The target was ClpS from Planctomycetaceae, the adaptor that delivers substrates to the ATP-dependent Clp protease.

Its sequence: MIATPDVSEPEAQVRPKHRAEPSKTKPKKQPQYAVIVLNDDLHTYDYVIEALCRVCGHSVVSAYQLAKEVDETGRAIVWTGTLELAELKRDQLRGFGPDTYARQPVEFPLGVVIEPLPA

The starting design, a 64-residue minibinder: MTLSEFTELVAKTKDKDVKEFGEHALTRMKEIQEEVEETGDEEKYERMFEFYVRLFLEMLKEKS

Co-folded model of the target and the binder:
Amino acid sequence: MIATPDVSEPEAQVRPKHRAEPSKTKPKKQPQYAVIVLNDDLHTYDYVIEALCRVCGHSVVSAYQLAKEVDETGRAIVWTGTLELAELKRDQLRGFGPDTYARQPVEFPLGVVIEPLPA
Amino acid sequence: MTLSEFTELVAKTKDKDVKEFGEHALTRMKEIQEEVEETGDEEKYERMFEFYVRLFLEMLKEKS
Repeated sequence: MIATPDVSEPEAQVRPKHRAEPSKTKPKKQPQYAVIVLNDDLHTYDYVIEALCRVCGHSVVSAYQLAKEVDETGRAIVWTGTLELAELKRDQLRGFGPDTYARQPVEFPLGVVIEPLPA
Repeated sequence: MTLSEFTELVAKTKDKDVKEFGEHALTRMKEIQEEVEETGDEEKYERMFEFYVRLFLEMLKEKS
């Protein structure tokens, strides 16, 4: 014996019209920021490669190409993302420690700036 | 690995990016050798050579 189940809400409207809210706005796109390493002629390639691998998670190949770009052009974008994370990466790069690969240890921080990315 | 062995490995490497890094490393080791001749810091030479060999091998592995 099967009682006819009288469901008050038809299954066809499972989520009362997901489509009834098709105007759900996209998440606001946060402005993107670039973390940029600047050439200073004192920090070594070796130091820059290590810093980029450890702070920004670059592969050795990628870190070498970025270090070469810094040396050849004066700067390179090494990380992109939200401002708060960019500030963290900048601070981590600046605080990576002295460059002891250099002939004379370089005690001052790596030159790092943040710039908004163009739309 | 010795410097002679590393030099030969770099010479036979075909991947352009890995070879370029290896050549950079060899140039740096020559500079460091000149430095060590002035400072006597032979441990820096050994540490830097080990560093470059390790990175070169990692790059080879990444490209394989």

The site spanned two helical stretches of ClpS, one carrying Tyr45, Asp46, Ile49 and Glu50, the other Val60, Val61, Tyr64, Gln65 and Lys68. Beside them lay a loop containing Tyr101, Ala102 and Arg103. The binder faced this surface with its second and third helices.

Every structure and binding effect here came from computation, and none was measured. In each round, a script made substitutions in the best design so far, the parent, and the variant was compared with it.

We begin with E62L, in the binder's third helix, where Glu62 rested against the target's Val61. Basically, E62L pushed predicted binding downward. The variant could not be placed reliably on ClpS, so it had no new contacts to read. Leucine might seem a natural neighbour for valine, but it cannot accept hydrogen bonds, and that ability may have mattered here.

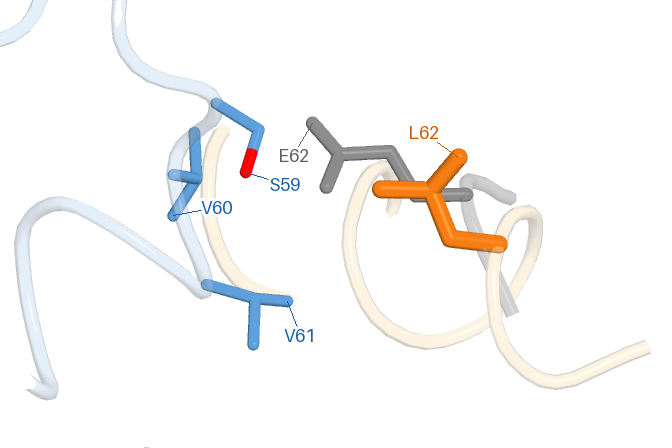
E62L beside the target's Ser59, Val60 and Val61, with the old side chain gray, the new one orange and target residues blue. Only one of the repeated predictions is pictured each time, with dashes for its possible hydrogen bonds; some don't hold up in repeat predictions, and the text doesn't count them.

Round two tried E35Q in the second helix, where Glu35 lay against the target's Arg103. If this substitution was made, the binder was expected to bind worse. No dependable pose emerged. Glutamine keeps glutamate's size but drops its charge, so attraction to the arginine may have been helping even without a salt bridge.

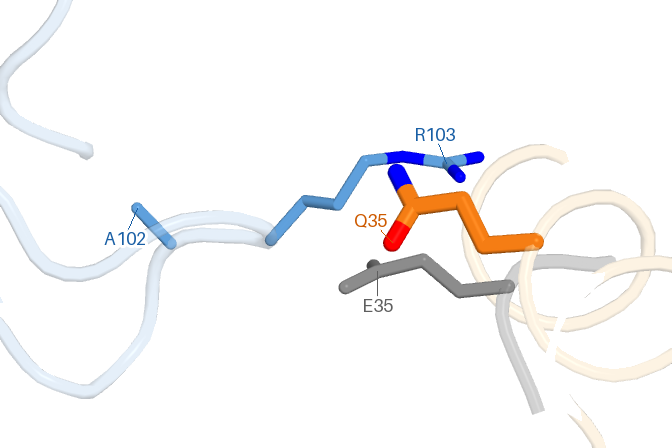
E35Q near the target's Ala102 and Arg103.

Next came M48W. The binder's Met48, in the third helix, nestled against Asp46 and Tyr101 of ClpS. The model's output was impaired binding, with the binder's position left uncertain. A rigid indole may have been too bulky for a space that flexible methionine could fit.

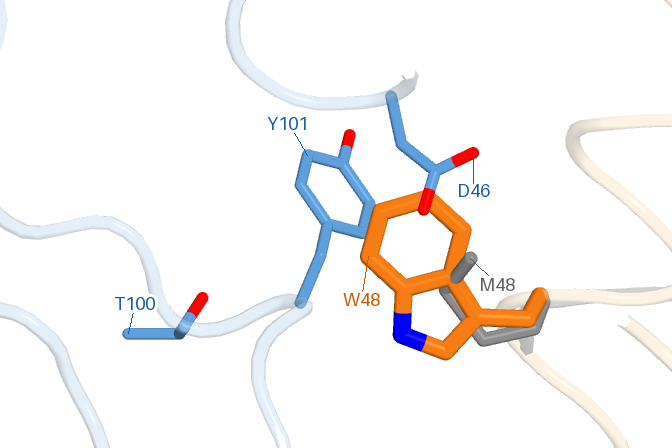
M48W laid onto the parent's pose, with the target's Asp46, Thr100 and Tyr101.

Round four made E35L, again replacing the glutamate beside the target's Arg103. In this model, the binder appeared worse at binding, and its placement was again unreliable. A polar and a greasy neutral residue had now both fallen short, which pointed toward a role for the negative charge. The starting design remained the parent.

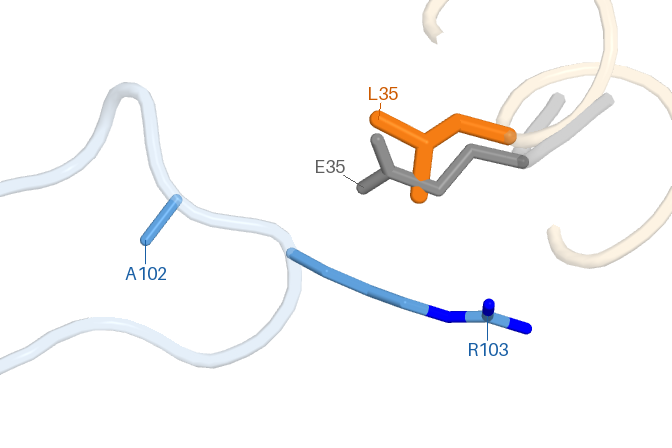
E35L laid onto the parent's pose, with the target's Ala102 and Arg103.

Round five combined E20D+R47Y+Y52N+E58Q. In the second helix, Glu20 formed a salt bridge with the target's Lys68. In the third, Arg47 had no steady partner, Tyr52 leaned on and hydrogen-bonded to the target's Asp46, and Glu58 grazed its Val60. Basically, the set pushed predicted binding sharply upward, and it became the parent.

Asp20 kept the salt bridge while also contacting and hydrogen-bonding to the target's Tyr64. Tyr47 met its Tyr101, Gln58 settled against Val60, and Asn52 only brushed Asp46. The binder's unchanged Glu62 also reached Ser59 and Val60. The gains were spread along the interface, and this round alone could not apportion the credit.

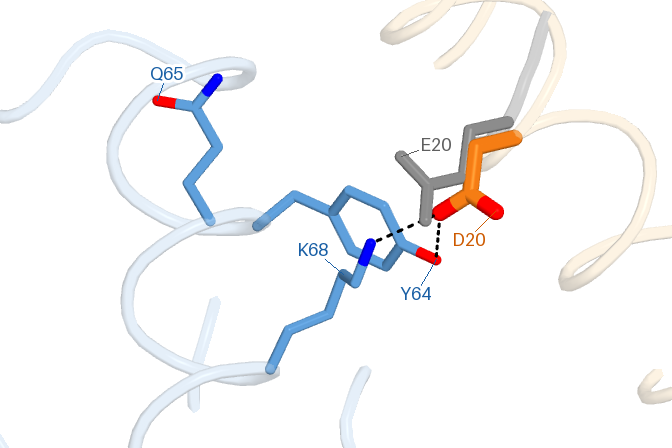
E20D with the target's Tyr64, Gln65 and Lys68.

Round six tried R28A+Y47E+F51W+E62D. The binder's Arg28, in the second helix, made a salt bridge to Asp46 and a hydrogen bond to the backbone of Tyr101. Its Tyr47 touched Tyr101, and its Phe51 touched both of those target residues. Its Glu62 lay along Ser59, Val60 and Val61, hydrogen-bonding to the valines' backbone. With these substitutions, the binder was expected to bind far worse. No trustworthy pose was found, and with so much disturbed, no single change could be blamed.

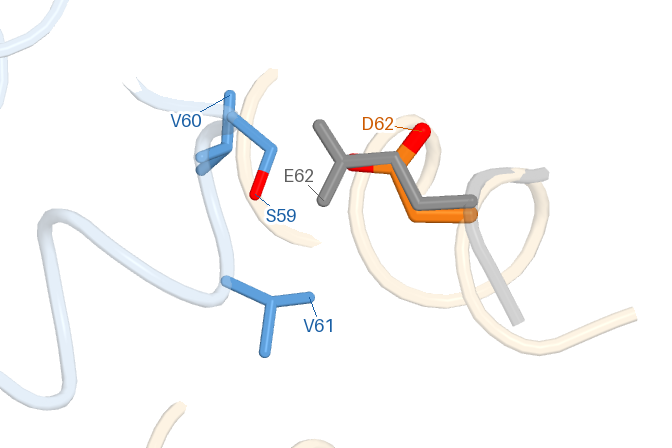
E62D with the target's Ser59, Val60 and Val61.

Then came F21M, replacing a second-helix ring that sat against the target's Tyr64. The model's output was severely impaired binding, with no settled arrangement of the complex. Methionine is hydrophobic too, so greasiness alone seemed insufficient; the shape of the phenyl ring probably mattered.

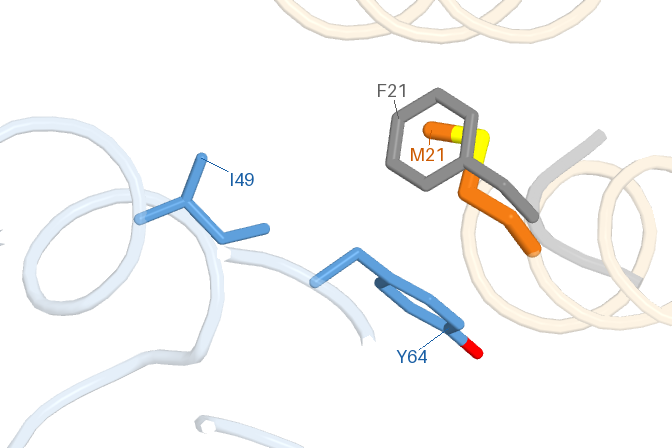
F21M beside the target's Ile49 and Tyr64.

Round eight made the reversal D20E. The binder's Asp20 had been engaging both Tyr64 and Lys68 of ClpS. In this model, D20E appeared to leave the binder much worse at binding. Glu20 touched both residues and kept the salt bridge, but the hydrogen bond to Tyr64 disappeared. One extra methylene probably carried the carboxylate past the spot where it could serve both partners, suggesting that Asp20 had contributed to round five's gain.

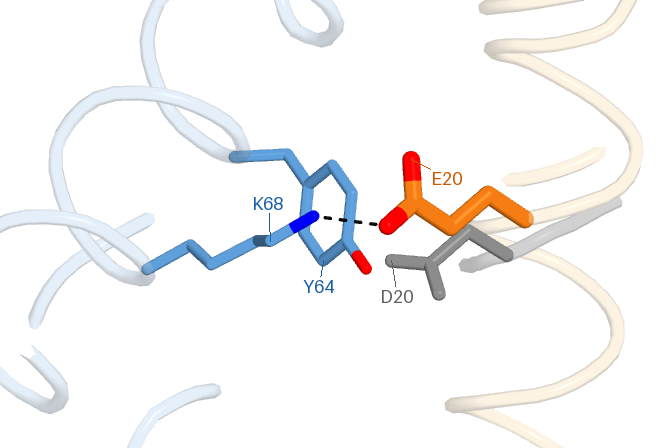
D20E with the target's Tyr64 and Lys68.

Round nine brought D20W+R28Q+E38L+E62D. The binder's Asp20 held Tyr64 and Lys68, Arg28 held Asp46 and the Tyr101 backbone, and Glu62 held the backbone of Val60 and Val61. Its Glu38, in the second helix, formed a salt bridge with Arg103. Basically, the combination drove predicted binding steeply downward. The variant had no credible pose. Many polar links were altered together, so their separate costs stayed unknown.

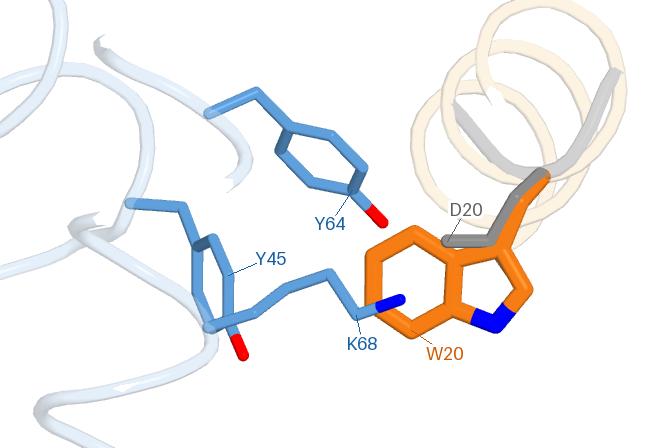
D20W laid onto the parent's pose, with the target's Tyr45, Tyr64 and Lys68.

Round ten tested F21W+H24W+N52Y+M59S. The binder's Phe21 touched Tyr64, and its second-helix neighbour His24 touched Tyr45 and Tyr64. In the third helix, Asn52 skimmed Asp46, while Met59 covered Val60, Val61 and Tyr64. If these changes were made, binding was predicted to be far weaker.

The pose shifted. Trp21 reached the target's Val60 and Tyr64, Trp24 spread across Tyr45, Asp46, Ile49 and Tyr64, and Tyr52 hydrogen-bonded to Asp46, but Ser59 scarcely reached Val61. Elsewhere, the binder lost the hydrogen bonds from Asp20 to Tyr64 and from Lys44 to the Ala102 backbone, along with Tyr47's contact with Tyr101. The larger rings may have gained contacts at the price of the overall fit.

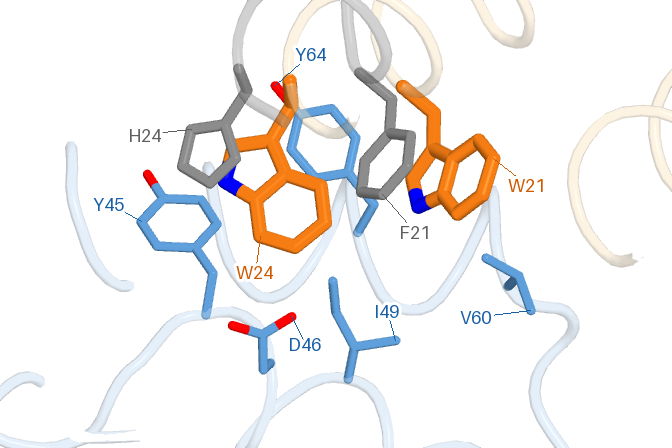
H24W and F21W with the target's Tyr45, Asp46, Ile49, Val60 and Tyr64.

Round eleven was K63R, at the end of the third helix, where Lys63 touched the target's Val61. The model's output was improved binding, and this variant became the parent. Arg63 touched the same valine, so the contacts did not explain the gain, though the broader guanidinium group may have covered this edge better.

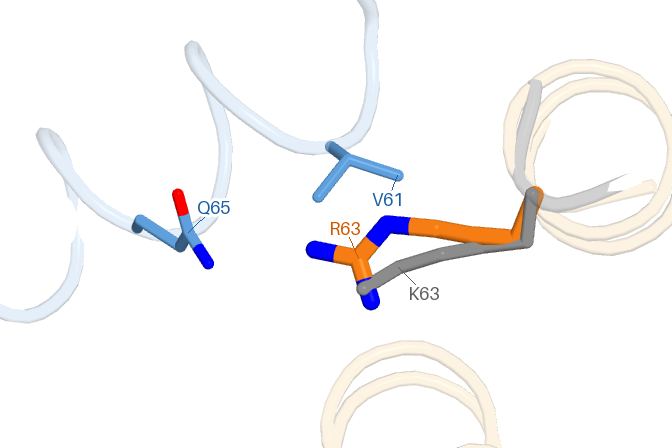
K63R near the target's Val61 and Gln65.

Round twelve applied D20E to the new parent, whose Asp20 still bridged the target's Tyr64 and Lys68. In this model, the binder appeared far worse at binding. Once more, glutamate retained the salt bridge and lost the hydrogen bond. Seeing this in two backgrounds strengthened the inference that length mattered as well as charge.

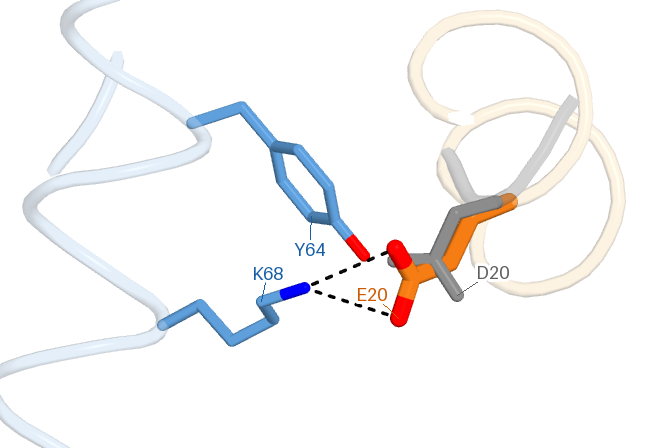
D20E in this parent, with the target's Tyr64 and Lys68.

Next was F51W on its own. Phe51, in the binder's third helix, lay against the target's Asp46 and Tyr101. Basically, F51W pushed predicted binding downward. Trp51 left both for the target's Glu50, while the binder's Lys44 picked up a contact with Tyr101. The larger ring apparently could not sit where phenylalanine had.

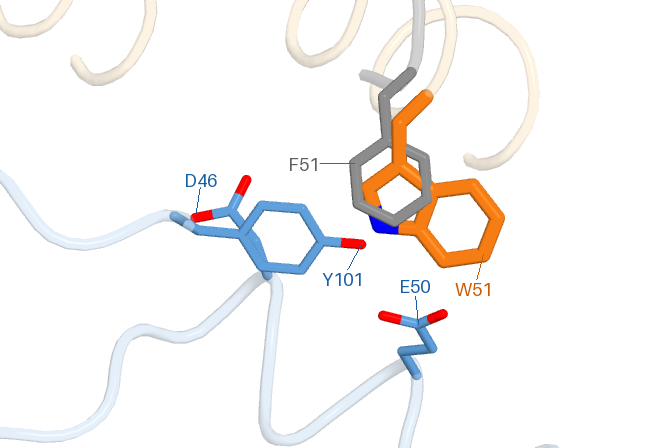
F51W with the target's Asp46, Glu50 and Tyr101.

Round fourteen made H24R, where the binder's histidine rested on Tyr45 and Tyr64 of ClpS. With this substitution, the binder was expected to bind better, and it was carried forward. Arg24 kept both contacts and added a hydrogen bond to Tyr64, while the binder's Phe21 gained the target's Ile49. Arginine can lie along aromatic rings and donate hydrogen bonds from its tip, which plausibly suited this tyrosine pair.

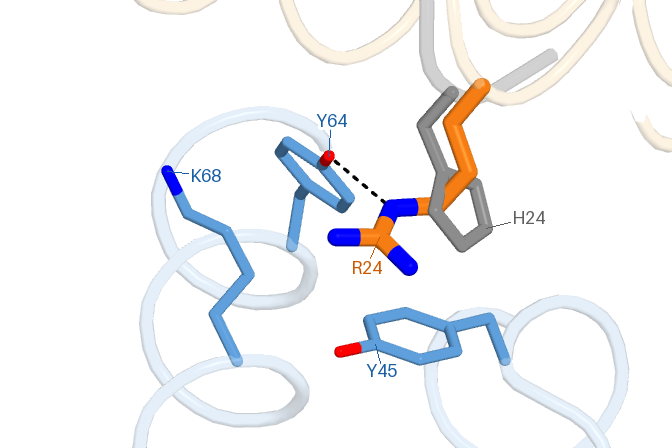
H24R with the target's Tyr45, Tyr64 and Lys68.

Then came L55F in the third helix, where Leu55 sat against the target's Ile49 and Val60. The model's output was impaired binding. Phe55 touched the same residues, so the contacts offered no explanation. Perhaps leucine simply fitted these branched side chains better than a flat ring did.

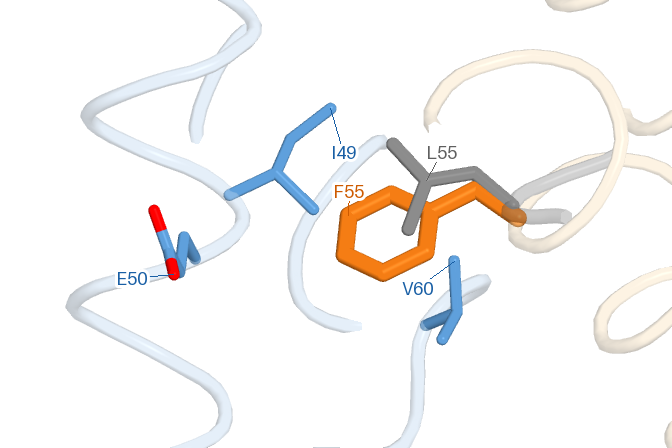
L55F with the target's Ile49, Glu50 and Val60.

Round sixteen combined F21A+R28T+M48L+E62L. The binder's Phe21 touched Ile49 and Tyr64, Arg28 and Met48 each engaged Asp46 and Tyr101, and Glu62 gripped the stretch from Ser59 to Val61. In this model, the set appeared to leave the binder far worse at binding. It could not be positioned with any certainty. That agreed with the earlier single changes at positions 21, 48 and 62, without isolating a cause.

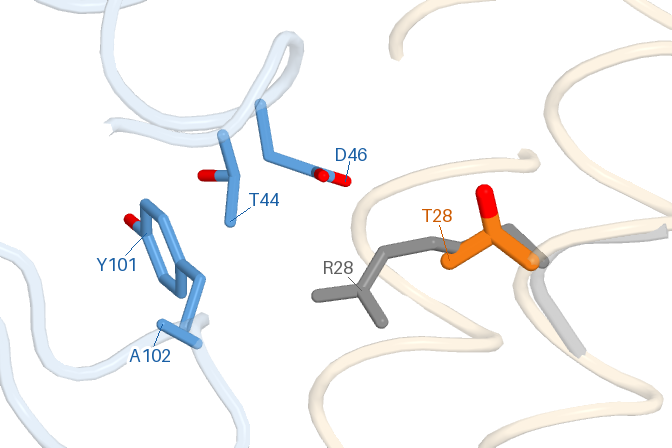
R28T laid onto the parent's pose, with the target's Thr44, Asp46, Tyr101 and Ala102.

Round seventeen tried R63E, reversing the charge of the binder residue beside the target's Val61. Basically, R63E sent predicted binding sharply downward. Glu63 still touched the valine, but the binder's Leu55 lost the target's Ile49. With arginine ahead of lysine and glutamate well behind arginine, a long, positive side chain seemed preferred, although no salt bridge accounted for it.

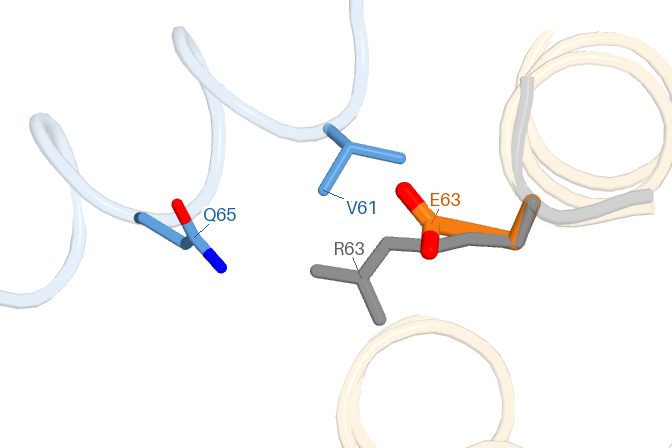
R63E near the target's Val61 and Gln65.

Round eighteen made R28F. The binder's Arg28 still had its salt bridge to the target's Asp46 and its hydrogen bond to the Tyr101 backbone. If R28F was made, the binder was predicted to bind better, and the substitution was kept. Phe28 gave up both polar links and lay against the target's Thr44 and Asp46. An exposed salt bridge competes with water, so covering that surface with a ring may have been worth more. Alanine, glutamine and threonine had appeared here only alongside other changes, so those rounds had never shown arginine to be necessary.

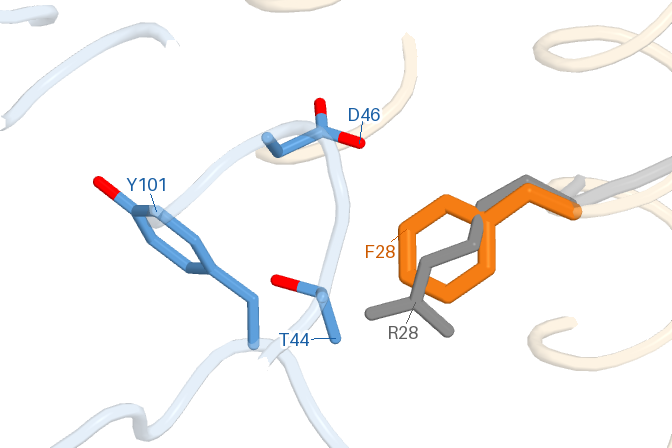
R28F with the target's Thr44, Asp46 and Tyr101, the old binder laid onto the new pose.

That variant was the best overall. It carried E20D+H24R+R28F+R47Y+Y52N+E58Q+K63R, had a confidently modelled interface, and was predicted to bind far better than the starting design.

Its sequence: MTLSEFTELVAKTKDKDVKDFGERALTFMKEIQEEVEETGDEEKYEYMFEFNVRLFLQMLKERS

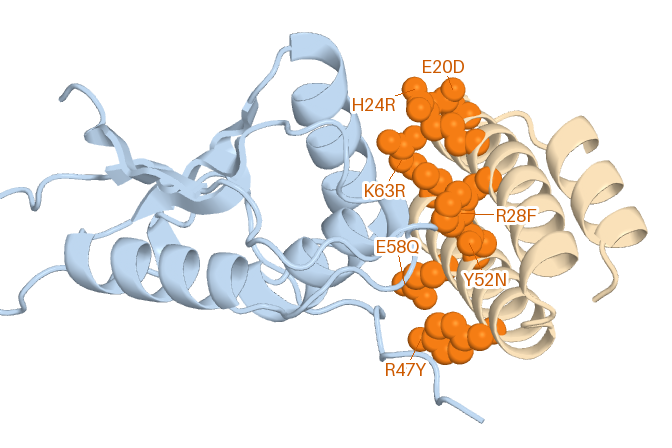
The whole final complex, with the target pale blue, the binder pale orange and side chains that differ from the start as orange spheres.

So what did this target want? Around its Tyr45, Tyr64 and Lys68, the predictions favored a short acid at binder position 20, phenylalanine at 21 and arginine at 24. Near its Thr44, Asp46 and Tyr101, they favored phenylalanine at 28 and 51 and flexible methionine at 48. Tyr47 and Asn52 also served this patch in the final binder, but were never tested alone.

Along the target's Ile49, Val60 and Val61, the predictions favored leucine at binder position 55, arginine at 63 and glutamate at 62, where it could reach the backbone. The binder's Gln58 and Met59 added cover, with their individual worth unresolved. Facing the target's Arg103, an acid was preferred at 35, with Glu38 supplying the salt bridge.

The predictions argued against lengthening the acid at 20, removing the ring at 21, neutralizing 35, and putting leucine at 62 or an acid at 63. They also disfavored larger rings at 48, 51 and 55, where the existing side chains already seemed to fit.